Mutations in a minibinder against a Cellia BTB domain-containing protein

The binder covered an exposed strand of the target, a BTB domain-containing protein from Cellia, along with hydrophobic side chains on nearby helices and an adjoining loop. All structures and changes in binding described here came from computation, and none was measured.

Target sequence: MCKGFHSLQRDGQMVDVTIAAGGKIFKAHKLVLSVCSPYFQKIFLEHPSQHPILFMTDVNSHHMAGLLDFMYSGQVNVKYEDLPNFLKVAEALQVKGLHGEVGSLPVRTRRR

Starting binder sequence: GPPPVTILMPPVIVPLRPKKGKPPEVRVVPVYITVPVGASDEEIERAYRRRKRRIVREVEEEQAAAQ

Folding the sequences together gives this model.
């Protein structure tokens, strides 16, 4: 159950990656991050480790927490004033489903 | 014909009901649509708009049901 993964993450159970961002430490599951983010997937596949520690430069703890909530639960509540910065970080980390509509023409680029 | 495809579109941003003493929040919800292979831009746009409206309605209903 996807909700079960979130409970395990909150309780720090079966976690196999540590993320340091904005002076805070987050523990998570490589599998969840890899499915939700090609950025993280590439890191874990190219640099295998039993428990990597990722130091996230230029990602504050507030944004990292929100991105983890999104990856584990499929949606996230953010402060309206912080939304543009949150989406910018999500794009940099290639978090699926969080590309903003602003400045995007998504329909034409998906045709084959 | 070939099976339909699922396309990940830009997320929908849904304003949330204000809570006393808290800054305004929005919910960010991803949008997936399923369309036939070769669907026109118009078909894709209609499916996207329909899915967004459904998501907004569901979030609003969830907020209305909260105690």

The binder had 67 residues, so every residue numbered higher belongs to the target. At the start, the binder's third strand paired with the target strand through backbone hydrogen bonds from Val26 to Val78 and from Val28 to Val76. Binder Leu8 and Pro11 rested on the target loop around Gly97.

The first variant changed Glu25 to Tyr in the third strand, where the glutamate had touched target Val78. Predicted affinity was higher, and this became the running best. In a shifted pose, the tyrosine lay against Asn77, Val78 and Lys79, and binder Pro24 settled against Tyr80. The broad ring probably covered the target strand better than glutamate had.

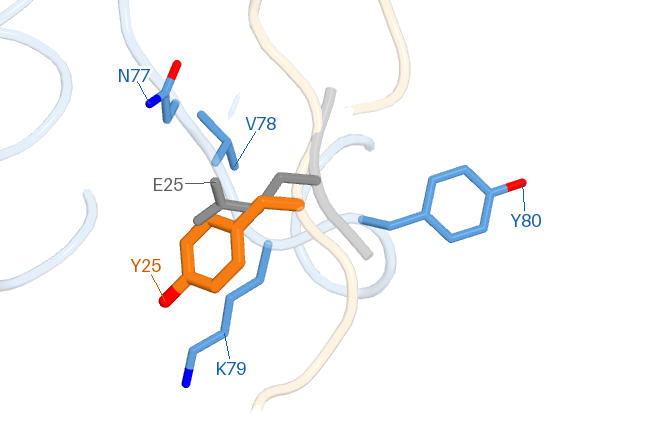
Glu25 to Tyr, with the old side chain in gray, the new one in orange, and target Asn77, Val78, Lys79 and Tyr80 in blue. Here and below, any dashes link polar atoms that lie close in one sampled model; the text follows the consensus of the predictions, so the two can differ.

Pro11 to Asn replaced a loop residue that, in the running best, rested on target Leu98 and His99. Computed binding went down. Asparagine kept both contacts and hydrogen-bonded to the backbone of Gly97 and His99, but binder Leu8 lost Lys96, Val26 lost Leu83 and Val28 lost Leu98. The polar bonds apparently did not repay the lost packing.

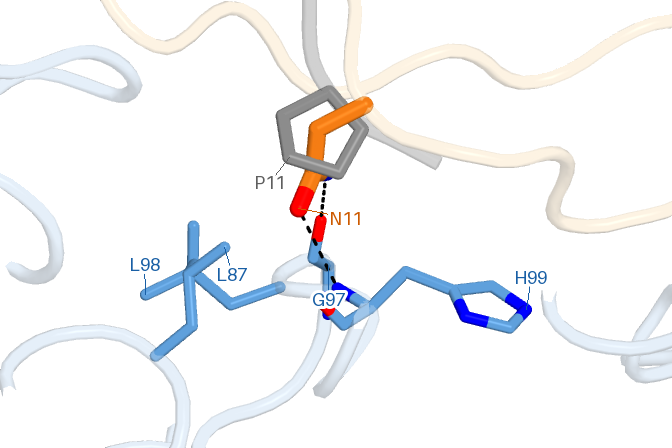
Pro11 to Asn beside target Leu87, Gly97, Leu98 and His99.

Pro11 to Thr put a small branched residue at the same contact with Leu98 and His99. The calculation disfavored it. Threonine traded those contacts for a hydrogen bond to the Gly97 backbone, and the binder moved. Pro10 reached Glu101 and Arg27 leaned on Asn77, but Leu8 again left Lys96 and Val28 left Leu98. Proline's rigidity may have held the loop in a useful shape.

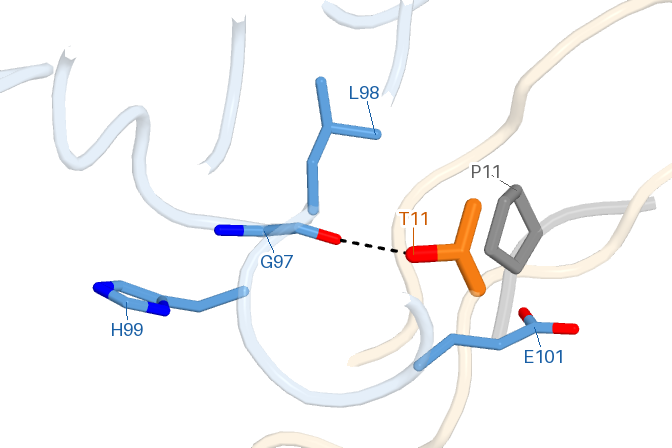
Pro11 to Thr with target Gly97, Leu98, His99 and Glu101.

In the binder's first helix, Asp41 to Glu lengthened a side chain that only grazed target Val107. Predicted affinity was about the same, and the mutation was not kept. Glutamate found no lasting contact, suggesting a peripheral position.

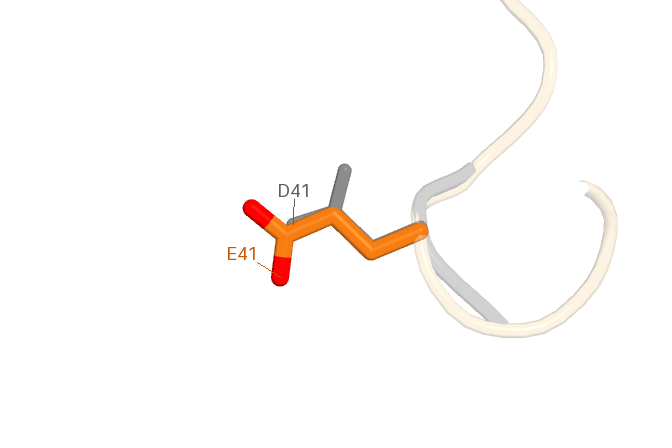
Asp41 to Glu, with the old binder laid onto the new pose and no target residue near enough to draw.

Pro11 to Trp placed a large aromatic group where proline met Leu98 and His99. This variant was far inferior by the score. Tryptophan reached Leu87, Leu98, Glu101 and Val102, but the pose shifted, and Leu8, Val26 and Val28 lost the same contacts as with asparagine. Three dissimilar replacements pointed to a need for proline's shape, with bulk probably adding to the cost here.

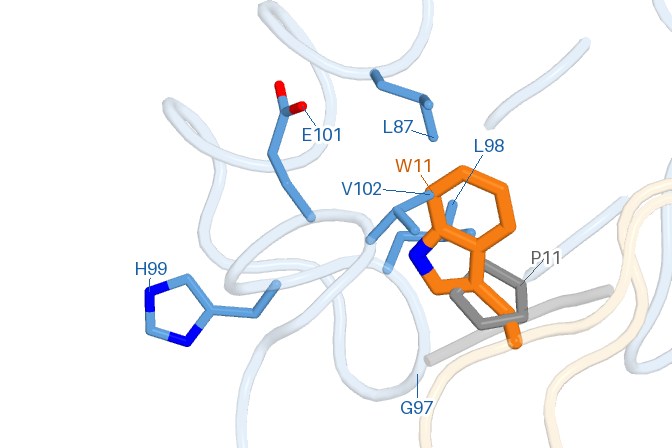
Pro11 to Trp among target Leu87, Gly97, Leu98, His99, Glu101 and Val102.

Pro23 to Tyr altered the loop before the third strand, where proline sat against target Lys79. The mutation was expected to hurt. The binder shifted, and tyrosine merely brushed Lys79 and Glu81. The compact proline likely fitted more closely and helped steer the chain into the strand pairing.

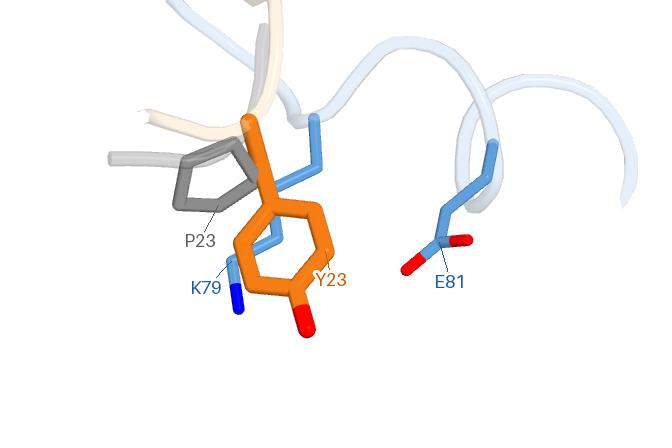
Pro23 to Tyr near target Lys79 and Glu81.

Arg27 to Lys exchanged a third-strand residue that lay on target Gln75 and hydrogen-bonded to Asn77. Computed binding hardly moved, and arginine stayed. Lysine made both interactions, so either long, positively charged side chain seemed adequate.

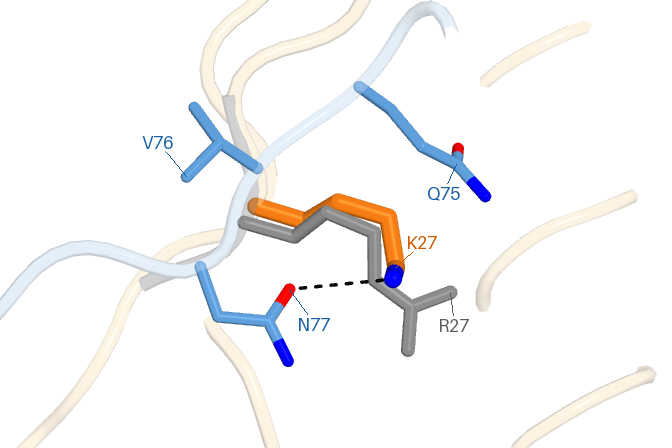
Arg27 to Lys opposite target Gln75, Val76 and Asn77.

Tyr25 to Gln removed the ring that spanned target Asn77, Val78 and Lys79. Predicted affinity was lower. Glutamine touched only Val78, as the original glutamate had, and Pro24 lost its packing against Tyr80. This suggested that tyrosine's advantage came from its ring more than from removing a negative charge.

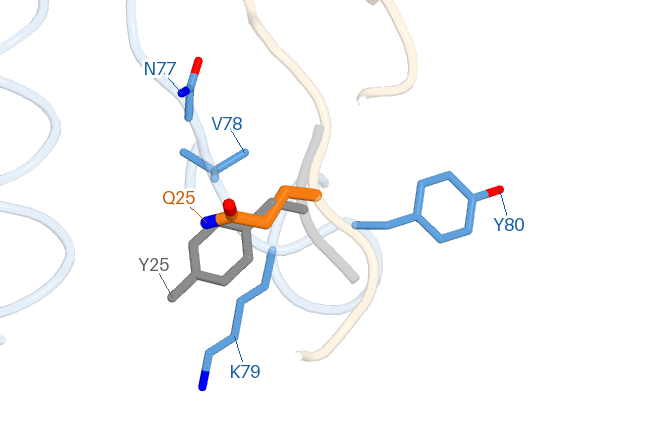
Tyr25 to Gln with target Asn77, Val78, Lys79 and Tyr80.

Asp41 to Pro returned to the helix position at the edge of target Val107. The calculation was indifferent, and aspartate was retained. Proline made no stable contact, and a new one between binder Pro10 and Val102 brought no evident benefit.

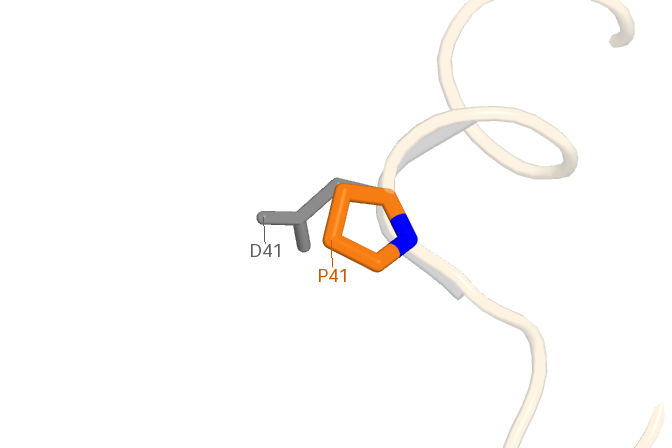
Asp41 to Pro, with the old binder overlaid on the new pose and no target residue within drawing range.

Val26 to Asn changed a strand residue that bonded to the backbone of target Val78 and nestled against Tyr80 and Leu83. Computed binding went down. The backbone bond survived and Arg27 gained packing against Asn77, but both of valine's side-chain contacts disappeared. A polar amide was probably a poor match for this hydrophobic patch.

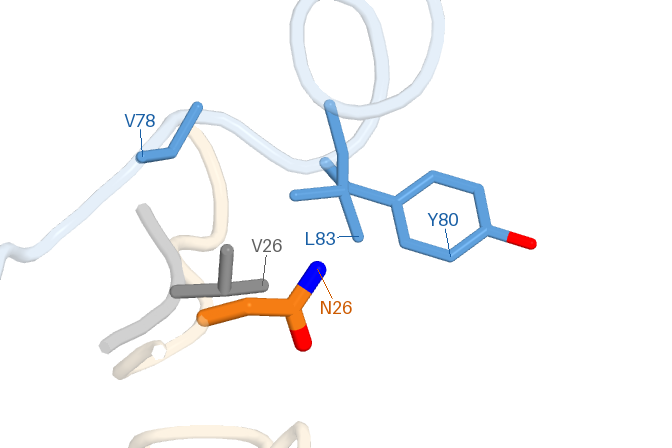
Val26 to Asn facing target Val78, Tyr80 and Leu83.

Ile7 to Arg changed a first-strand residue that had no persistent contact with the target. The variant was superior by the score and became the running best, alongside Tyr25. Arginine had no persistent contact either, so the contacts did not explain the gain.

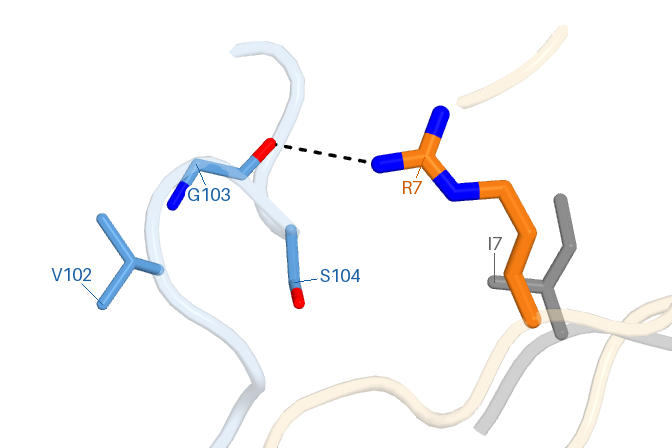
Ile7 to Arg with target Val102, Gly103 and Ser104.

Met9 to His altered a nearby loop residue, which had no regular target partner in the running best. Predicted affinity was much lower. Histidine just reached Ser104, while binder Leu8 came away from Gly97. A disturbed loop was a possible cause, though the contact changes were small for so large a drop.

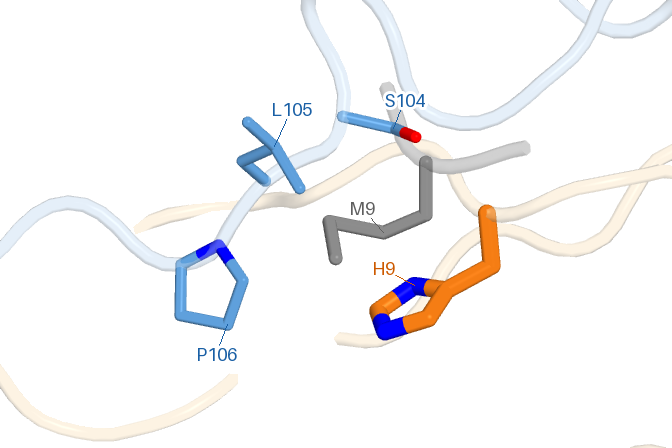
Met9 to His near target Ser104, Leu105 and Pro106.

Just past the third strand, Pro30 to Ala replaced a residue touching target Phe70, Gly74 and Gly97. Computed binding went up sharply, and the mutation joined the running best. Alanine stayed against Phe70 and Gly74 and formed a backbone hydrogen bond with Gly74. Binder Val29 gained contact with Gln75, while Val28 lost its packing against Val76 and Leu98. Unlike proline, alanine has a backbone NH to donate, which probably let the strand pairing extend.

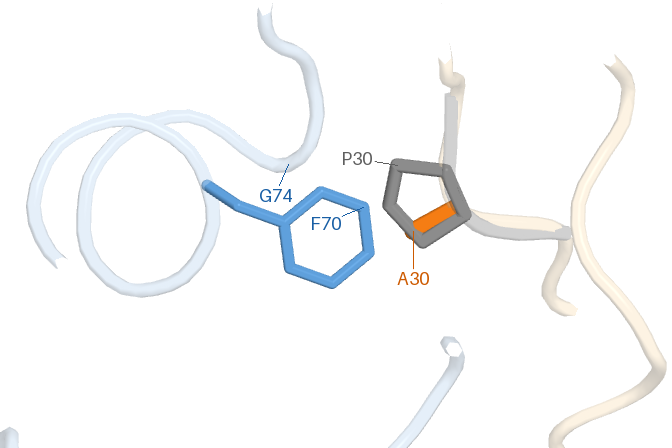
Pro30 to Ala by target Phe70 and Gly74, with the old binder laid onto the new pose.

Val28 to Ala trimmed a residue whose only remaining contact was its backbone bond to target Val76. The variant was about level by the score and was not carried forward. That bond persisted, although Val29 slipped off Gln75. The position appeared to work mainly through its backbone.

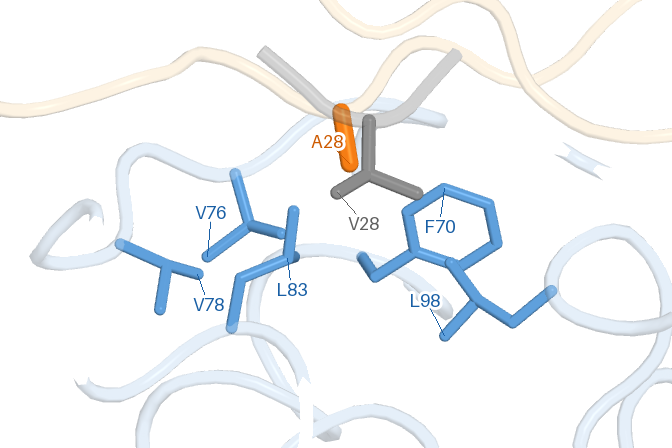
Val28 to Ala with target Phe70, Val76, Val78, Leu83 and Leu98.

Pro15 to Ile changed a second-strand residue that did not consistently touch the target. The calculation strongly disfavored it. Isoleucine reached Tyr80, and Arg27 added a hydrogen bond to Gln75 and packing against Asn77. However, Leu16 lost Asn77, Pro23 lost Lys79 and Tyr25 lost Val78. Proline may have shaped the segment that positioned those binder residues.

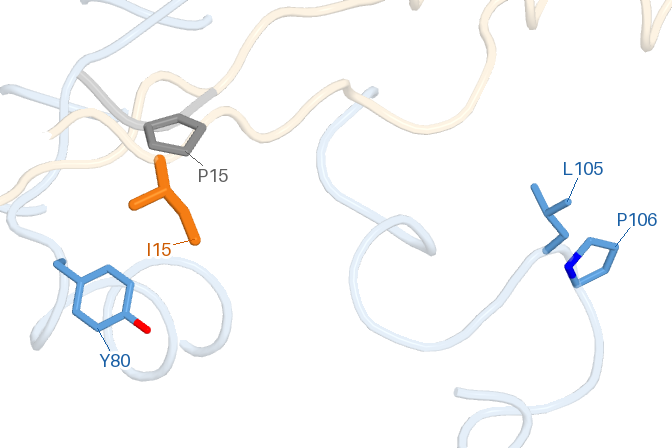
Pro15 to Ile with target Tyr80, Leu105 and Pro106.

Val28 to Leu enlarged the residue paired with the backbone of target Val76. Predicted affinity was essentially unchanged, so valine remained. Leucine kept the bond and contacted Val76, Val78, Leu83, Phe86 and Leu98, while Val29 again left Gln75. The extra hydrophobic contact gave no net gain, consistent with the backbone mattering most here.

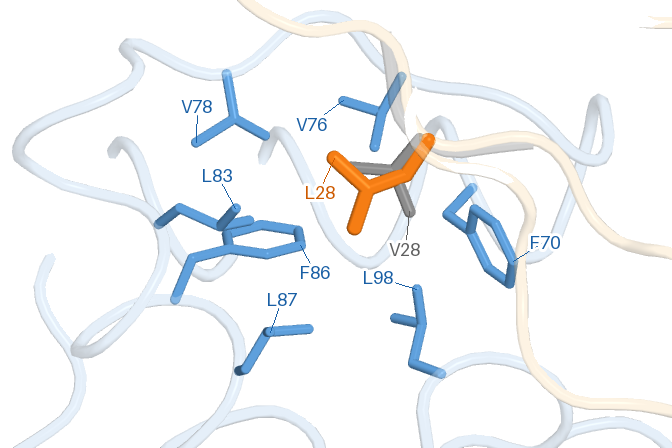
Val28 to Leu among target Phe70, Val76, Val78, Leu83, Phe86, Leu87 and Leu98.

Val29 to Leu lengthened the strand residue lying against target Gln75. It was expected neither to help nor to hurt, and was not adopted. Leucine made the same contact, apparently finding no use for its added reach.

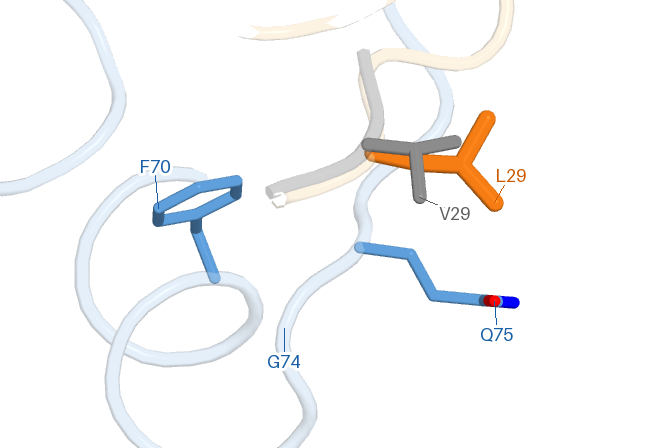
Val29 to Leu beside target Phe70, Gly74 and Gln75.

The best design overall combined Ile7 to Arg, Glu25 to Tyr and Pro30 to Ala. Its predicted affinity was far higher than that of the starting binder, and its interface was modelled with confidence.

Final binder sequence: GPPPVTRLMPPVIVPLRPKKGKPPYVRVVAVYITVPVGASDEEIERAYRRRKRRIVREVEEEQAAAQ

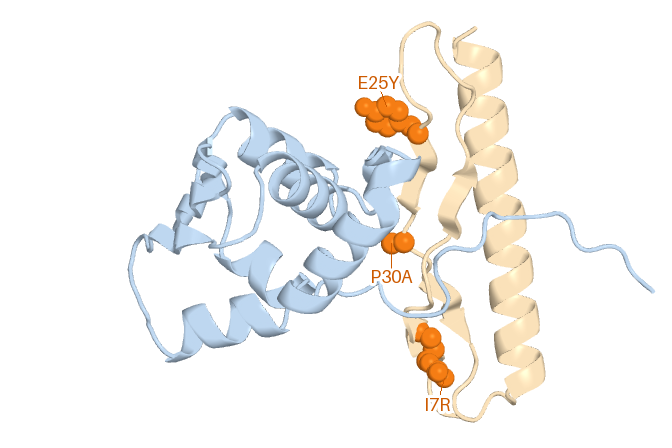
The final complex, with the target in pale blue, the binder in pale orange and the mutated side chains as orange spheres.

The predictions favored a binder whose backbone paired along the target from Gly74 to Tyr80, through binder Pro24, Val26, Val28 and Ala30, with a free backbone NH the likely asset at position 30. Along that stretch they preferred an aromatic ring at 25 and a hydrophobic side chain at 26, against target Tyr80 and Leu83. Arginine or lysine served at 27, aliphatic residues of different sizes were tolerated at 28 and 29, and position 41 mattered little. Arginine was favored at 7 for no visible reason. The calculations argued against polar amides at 25 and 26, histidine at 9, and replacing Pro11, Pro15 or Pro23, even when the replacement made new contacts of its own.